Engineer: The target is the KTSC domain-containing protein from Rhizobium rhizogenes: MEYYSLRSSLVRNILYDENAGNLDLFFVNGEIRCFSDVPKDVIRKLTQSKSPGRYYMRAIRDKYPRR

The starting antibody Fv, numbered sequentially along each chain, is: VH: QVQLQESGPGLVKPSETLSLTCTVSGGSVSKKMVTWGWIRQPPGKGLEWIGSIYGGELTIYNPSLKSRVTISVDTSKNQFSLKMNSMTAADTAVYYCARGGDDDDDDDDVPDQNYFEYWGQGTLVTVSS VL: QSALTQPPSVSGAPGQRVAISCTGSSAIIGPDNPVHWYQQLPRTAPKLLIYGASSRPSGVPDRFSGSQSGTSASLVITGLQPEDEADYFCQSWDNDSGQNVFGTGTKVTVL

Predicted structure:
Amino acid sequence: MEYYSLRSSLVRNILYDENAGNLDLFFVNGEIRCFSDVPKDVIRKLTQSKSPGRYYMRAIRDKYPRR
Amino acid sequence: QVQLQESGPGLVKPSETLSLTCTVSGGSVSKKMVTWGWIRQPPGKGLEWIGSIYGGELTIYNPSLKSRVTISVDTSKNQFSLKMNSMTAADTAVYYCARGGDDDDDDDDVPDQNYFEYWGQGTLVTVSS
Amino acid sequence: QSALTQPPSVSGAPGQRVAISCTGSSAIIGPDNPVHWYQQLPRTAPKLLIYGASSRPSGVPDRFSGSQSGTSASLVITGLQPEDEADYFCQSWDNDSGQNVFGTGTKVTVL
Repeated sequence: MEYYSLRSSLVRNILYDENAGNLDLFFVNGEIRCFSDVPKDVIRKLTQSKSPGRYYMRAIRDKYPRR
Repeated sequence: QVQLQESGPGLVKPSETLSLTCTVSGGSVSKKMVTWGWIRQPPGKGLEWIGSIYGGELTIYNPSLKSRVTISVDTSKNQFSLKMNSMTAADTAVYYCARGGDDDDDDDDVPDQNYFEYWGQGTLVTVSS
Repeated sequence: QSALTQPPSVSGAPGQRVAISCTGSSAIIGPDNPVHWYQQLPRTAPKLLIYGASSRPSGVPDRFSGSQSGTSASLVITGLQPEDEADYFCQSWDNDSGQNVFGTGTKVTVL
């Protein structure tokens, strides 16, 4: 279980479990969105992005299953 | 060209709920990479951000107002709305709806852009005595 | 604390240069928190003047420029004109409080 704090107006932090590819996003508004089958390379790009919220909407929201 | 128009009552009684609607033309209110916001300005004073909705789904509110504010979208009418409960005289202000710039840059080195590019003309809401 | 502070007023004669400062904490002004600027003419809605610290939207004259360094941002107006008499607001995202913040506002007077 990996924790990443983000500098973003939309996403505060994430939790990632590499074994199942489980990504939990914690939004600044208090929402939690949970995804499965997310590759670790996506986590690297998300956490290295200067705009994690934009990356989420572009690359994650519509691409991976919700759990 | 995107255009925004506020509508709603100009007078609200203390303790009642303000309900304002922003009608959007020249674009979709649920466009994936766009922010829609509400900003207010008490007469003769500065600007205060009330809240925003990103991509038609992710709401974020000013923490000082969060307990009494709701922003929602009606895609069938191409509108977004502000509800603010428990109005007081301190809430008397001009209320603006606004749209952020296009956020479709795929450059991961560009930080979040939280500016408002298009504004409605504003509507004065007075909370009576 | 997390507020954006601007001088209440600045003034200049036509043709002169004026500068408006906007200062805050590192949670609100920095490389990941670019400052934006708005012009508000009397009894009108704000108009975006500068975004992303230094970018001008189409239609904004190049005599308006923005810059940002450390925890401070600046709007500069060169060649000051009578129609520049207005209120000016900076704005950024505050990472600590999780909100958009507008600066306290600056009235520019053209002498």

Analyst: All structures and binding effects here are inferred by computation, not measured.

Engineer: Heavy-chain leucine 58 rests against target Phe27 and Arg33, and heavy-chain proline 111 contacts target Lys50 and Arg54. What's the verdict on leucine 58 to glutamine with proline 111 to valine?

Analyst: Unfavourable, with much weaker predicted binding. No reliable bound arrangement emerges, so contacts can't explain the loss.

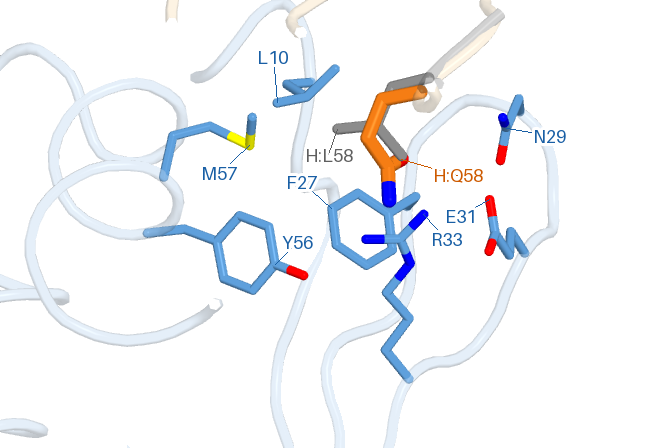
Heavy-chain leucine 58 (gray) to glutamine (orange), with target Phe27 and Arg33 (blue). Here and below, any dashes link polar atoms that lie close in one sampled model; only those that persist from model to model count as bonds in the text.

Engineer: Heavy-chain tyrosine 54 lies against target Leu10 and Met57. What happens if we change it to valine?

Analyst: Predicted binding gets weaker. Valine reaches both residues, but some contacts elsewhere disappear. A small branched side chain may substitute poorly for a flat ring.

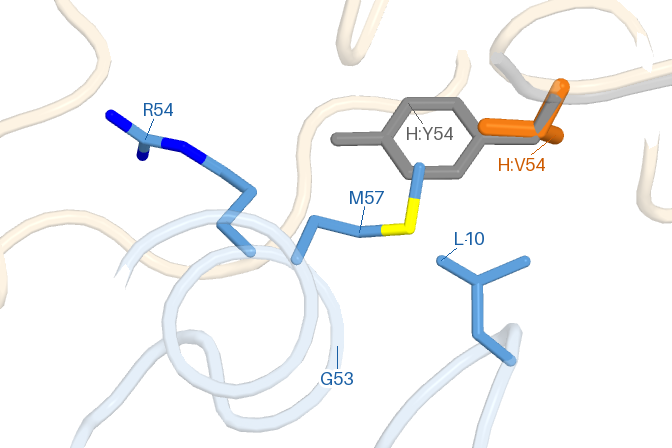
Heavy-chain tyrosine 54 to valine, near target Leu10 and Met57.

Engineer: Heavy-chain aspartate 105 grazes target Arg54, to which heavy-chain Pro111 makes a backbone hydrogen bond. Claim: aspartate 105 to asparagine with proline 111 to leucine binds about as well as the parent sequence. True or false?

Analyst: False; it's predicted to bind worse. Asparagine stays peripheral, while leucine touches target Lys50 but loses that bond. Two nearby backbone bonds also go, so proline may help shape this loop, CDR-H3.

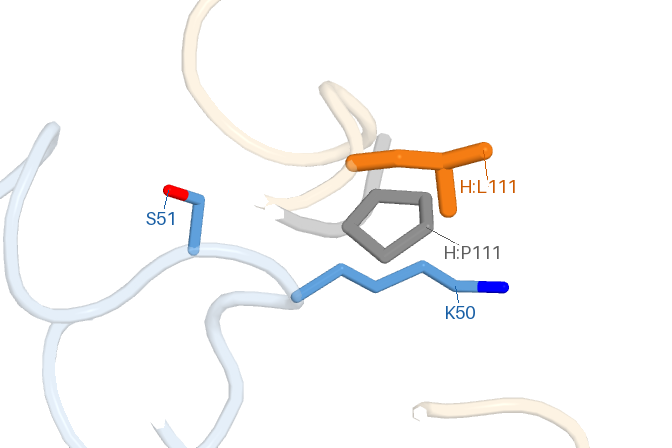
Heavy-chain proline 111 to leucine, beside target Lys50 and Ser51.

Engineer: Heavy-chain aspartate 108 forms a salt bridge with target Arg58, and heavy-chain aspartate 112 hydrogen-bonds to target Ser9 and Ser51. What's the verdict on aspartate 108 to phenylalanine with aspartate 112 to tryptophan?

Analyst: Unfavourable: modelled binding falls sharply. Both rings find packing, including against target Arg54, but that apparently can't replace the lost salt bridge and serine bonds.

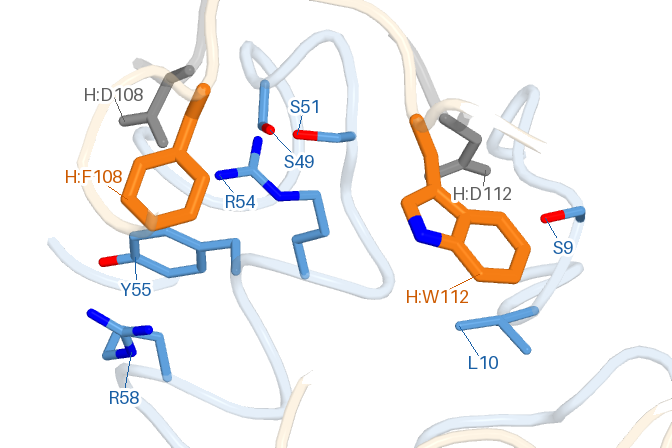
Heavy-chain aspartate 108 to phenylalanine and aspartate 112 to tryptophan, among target Ser9, Arg54 and Arg58.

Engineer: Back beside target Leu10 and Met57, what happens with heavy-chain tyrosine 54 to leucine?

Analyst: Binding is expected to weaken. Both contacts persist, but CDR-H3 loses two backbone bonds to target Arg54. As with valine, hydrophobicity alone seems insufficient.

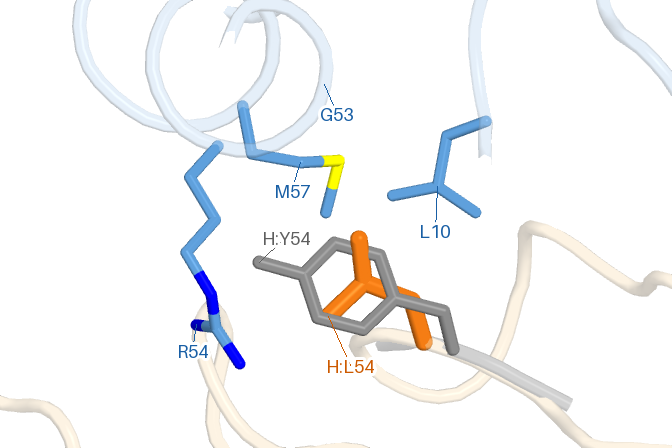
Heavy-chain tyrosine 54 to leucine, near target Leu10 and Met57.

Engineer: This round combines heavy-chain leucine 58 to threonine, heavy-chain aspartate 112 to threonine and light-chain asparagine 33 to arginine. The originals contact target Phe27, Ser9 and Arg7, respectively. True or false: binding stays about equal?

Analyst: False; it's predicted to be far worse. Heavy-chain Thr58 still touches target Phe27, but heavy-chain Thr112 loses the serine bonds, and light-chain Arg33 puts positive charge beside target Arg7. Any of the three could contribute.

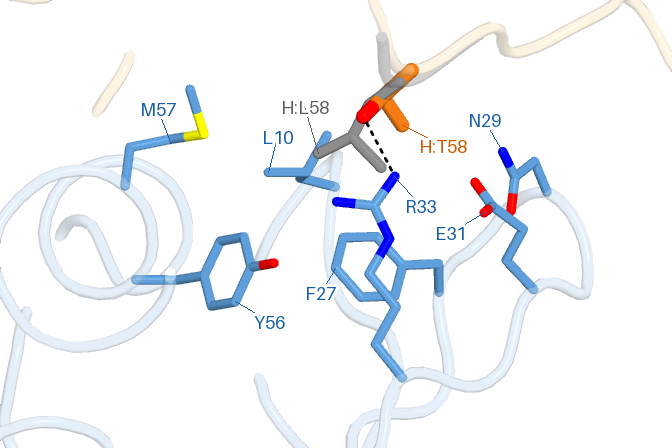
Heavy-chain leucine 58 to threonine, near target Leu10, Phe27 and Arg33.

Engineer: Heavy-chain glutamate 57 pairs with target Arg33 and Arg61, while heavy-chain aspartate 109 skims target Lys50. What's the verdict on glutamate 57 to aspartate with aspartate 109 to tryptophan?

Analyst: Neutral. Predicted binding is roughly unchanged, probably because the shorter acid keeps both salt bridges and tryptophan hardly engages. The parent sequence is still the starting one.

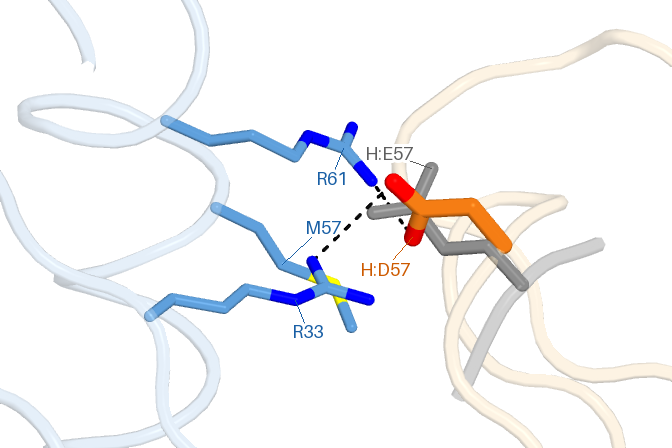
Heavy-chain glutamate 57 to aspartate, with target Arg33 and Arg61.

Engineer: What happens with heavy-chain leucine 58 to glycine alone, removing the side chain that meets target Phe27 and Arg33?

Analyst: Computed binding gets much weaker, with no dependable bound structure. Lost hydrophobic packing or a floppier loop could be responsible.

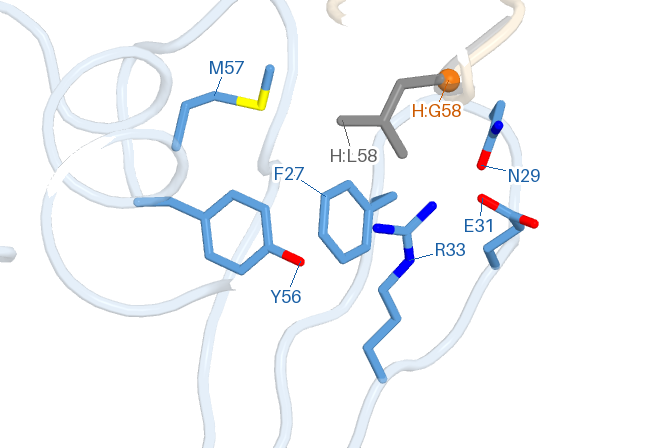
Heavy-chain leucine 58 to glycine, near target Phe27 and Arg33.

Engineer: Heavy-chain methionine 33 touches target Arg54 and Met57, and heavy-chain aspartate 112 bonds to target Ser9 and Ser51. Claim: methionine 33 to leucine with aspartate 112 to glutamate roughly matches the parent sequence. True or false?

Analyst: False; it's predicted to bind better, and both mutations carry forward. Leucine keeps the contact with target Met57, while glutamate hydrogen-bonds to target Ser8 and Ser9. The acid's longer reach may help, though neither mutation is isolated.

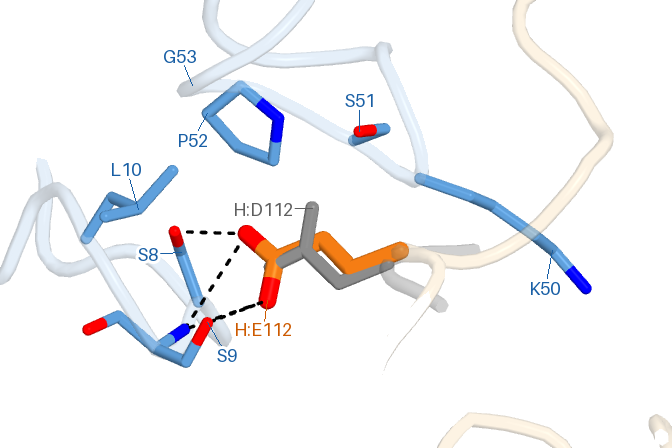
Heavy-chain aspartate 112 to glutamate, beside target Ser8, Ser9 and Ser51.

Engineer: What's the verdict on heavy-chain threonine 59 to histidine, isoleucine 60 to tryptophan and aspartate 106 to proline? The originals contact target Asn29, Leu10 and Arg58, respectively.

Analyst: Unfavourable, with weaker predicted binding. Histidine keeps the backbone bond to target Asn29 and tryptophan still meets target Leu10. Proline gives up a salt bridge, one plausible cause.

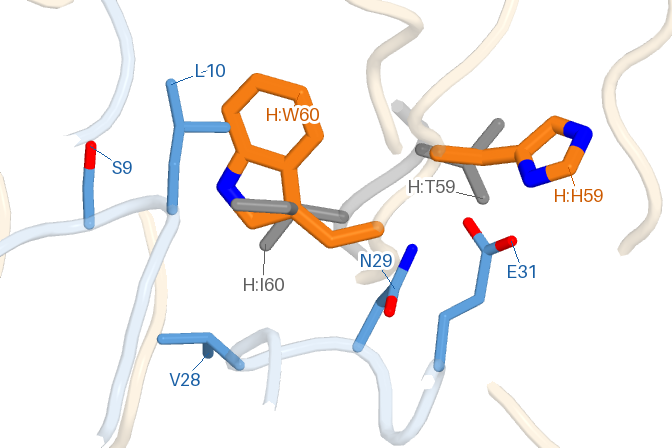
Heavy-chain threonine 59 to histidine and isoleucine 60 to tryptophan, near target Leu10 and Asn29.

Engineer: Heavy-chain leucine 33 sits against target Met57, and heavy-chain aspartate 106 pairs with target Arg58. What happens with leucine 33 to alanine and aspartate 106 to asparagine?

Analyst: Modelled binding weakens. Alanine makes no lasting contact, and asparagine trades the salt bridge for a backbone bond to target Arg54. Both lost packing and lost charge may matter.

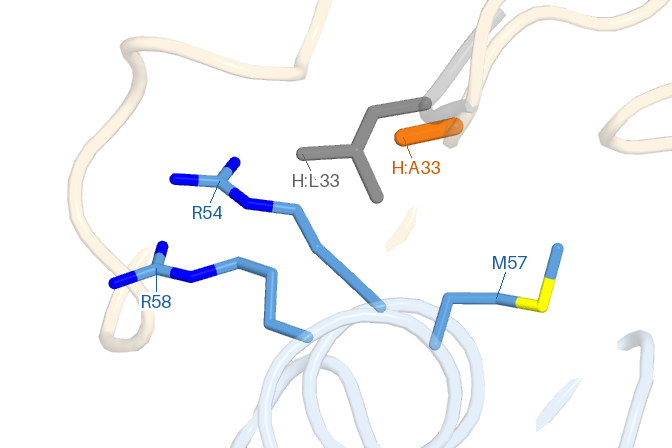
Heavy-chain leucine 33 to alanine, near target Met57 and Arg58.

Engineer: Heavy-chain glycine 55 brushes target Met57, and heavy-chain aspartate 103 forms a salt bridge with target Arg54. Claim: glycine 55 to arginine with aspartate 103 to methionine leaves binding about equal. True or false?

Analyst: False; predicted binding is far worse. The arginine sits near target Arg61, methionine keeps packing without the salt bridge, and heavy-chain Lys32 loses contacts. A more positive binder probably suits this arginine-rich helix poorly.

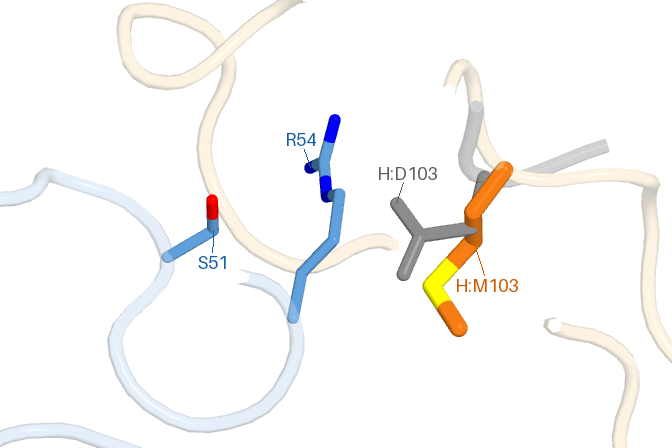
Heavy-chain aspartate 103 to methionine, with target Ser51 and Arg54.

Engineer: Heavy-chain aspartate 105 bonds through its backbone to target Arg54 and Arg58. Light-chain asparagine 95 grazes target Arg7, and light-chain asparagine 100 has no stable contact. What's the verdict on aspartate 105 to glutamate, asparagine 95 to tyrosine and asparagine 100 to glutamine?

Analyst: Favourable: predicted binding improves, and all three join the parent sequence. Glutamate keeps the backbone bond to target Arg58, glutamine stays unengaged, and tyrosine lies against target Arg7 and Ser8. That added packing may help, but the credit can't be separated.

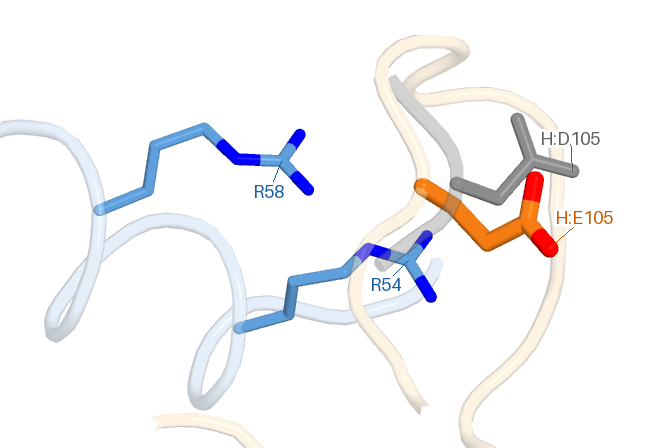
Heavy-chain aspartate 105 to glutamate, with target Arg54 and Arg58.

Engineer: Heavy-chain tyrosine 54 still touches target Leu10 and Met57. What happens if we change it to histidine?

Analyst: Computed binding improves, so histidine stays. It touches only target Leu10, while heavy-chain Gly55 gains a backbone bond to target Arg61 and heavy-chain Lys32 bonds to the backbone of target Arg58. Given the valine and leucine results, a compact polar ring may preserve the fit while letting neighbours settle.

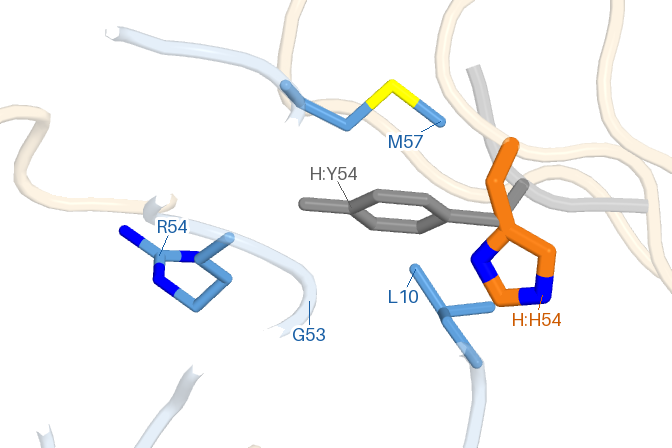
Heavy-chain tyrosine 54 to histidine, near target Leu10 and Met57.

Engineer: Heavy-chain leucine 58 now meets target Leu10, Phe27 and Met57, while heavy-chain aspartates 103 and 106 pair with target Arg54 and Arg58. Claim: leucine 58 to phenylalanine, aspartate 103 to glycine and aspartate 106 to isoleucine leave binding about equal. True or false?

Analyst: False; the variant is predicted to bind far worse. Phenylalanine still reaches target Leu10 and Phe27, but both salt bridges vanish. That likely hurts, and the ring's bulk may too.

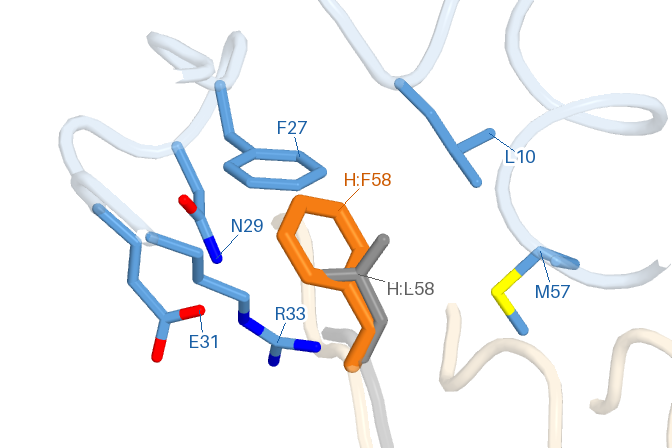
Heavy-chain leucine 58 to phenylalanine, among target Leu10, Phe27 and Asn29.

Engineer: Which design is best overall?

Analyst: The one carrying heavy-chain Leu33, His54, Glu105 and Glu112 with light-chain Tyr95 and Gln100. It's predicted to bind far better than the start: VH: QVQLQESGPGLVKPSETLSLTCTVSGGSVSKKLVTWGWIRQPPGKGLEWIGSIHGGELTIYNPSLKSRVTISVDTSKNQFSLKMNSMTAADTAVYYCARGGDDDEDDDDVPEQNYFEYWGQGTLVTVSS VL: QSALTQPPSVSGAPGQRVAISCTGSSAIIGPDNPVHWYQQLPRTAPKLLIYGASSRPSGVPDRFSGSQSGTSASLVITGLQPEDEADYFCQSWDYDSGQQVFGTGTKVTVL

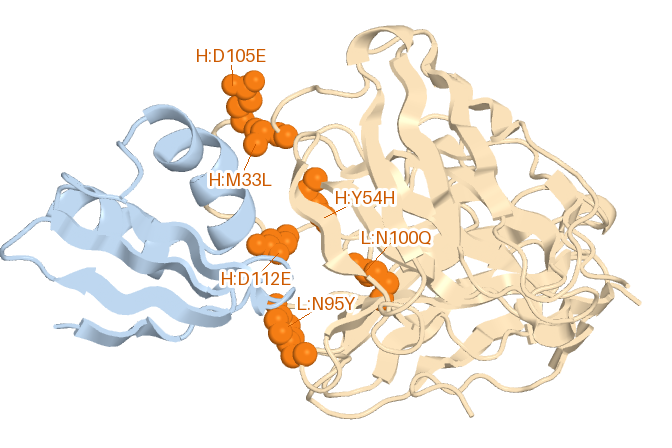
The final complex, with the target pale blue, the binder pale orange and mutated side chains as orange spheres.

Engineer: What does this target want from a binder?

Analyst: The predictions favour acids facing its arginines: heavy-chain 57 for target Arg33 and Arg61, heavy-chain 103, 106 and 108 for target Arg54 and Arg58, and light-chain 32 for target Arg7. Target Ser8 and Ser9 appear to suit an acid at heavy-chain 112, with light-chain Trp93 and Tyr95 packing alongside.

Around target Leu10, Phe27 and Met57, they favour heavy-chain leucine at 58, histidine at 54 and medium-sized hydrophobic side chains at 33 and 60.

They argue against glycine at heavy-chain 58 and aliphatic residues at heavy-chain 54. Less certainly, since those mutations come in groups, they discourage replacing heavy-chain Pro111, removing engaged acids or placing positive charge near the target's arginines.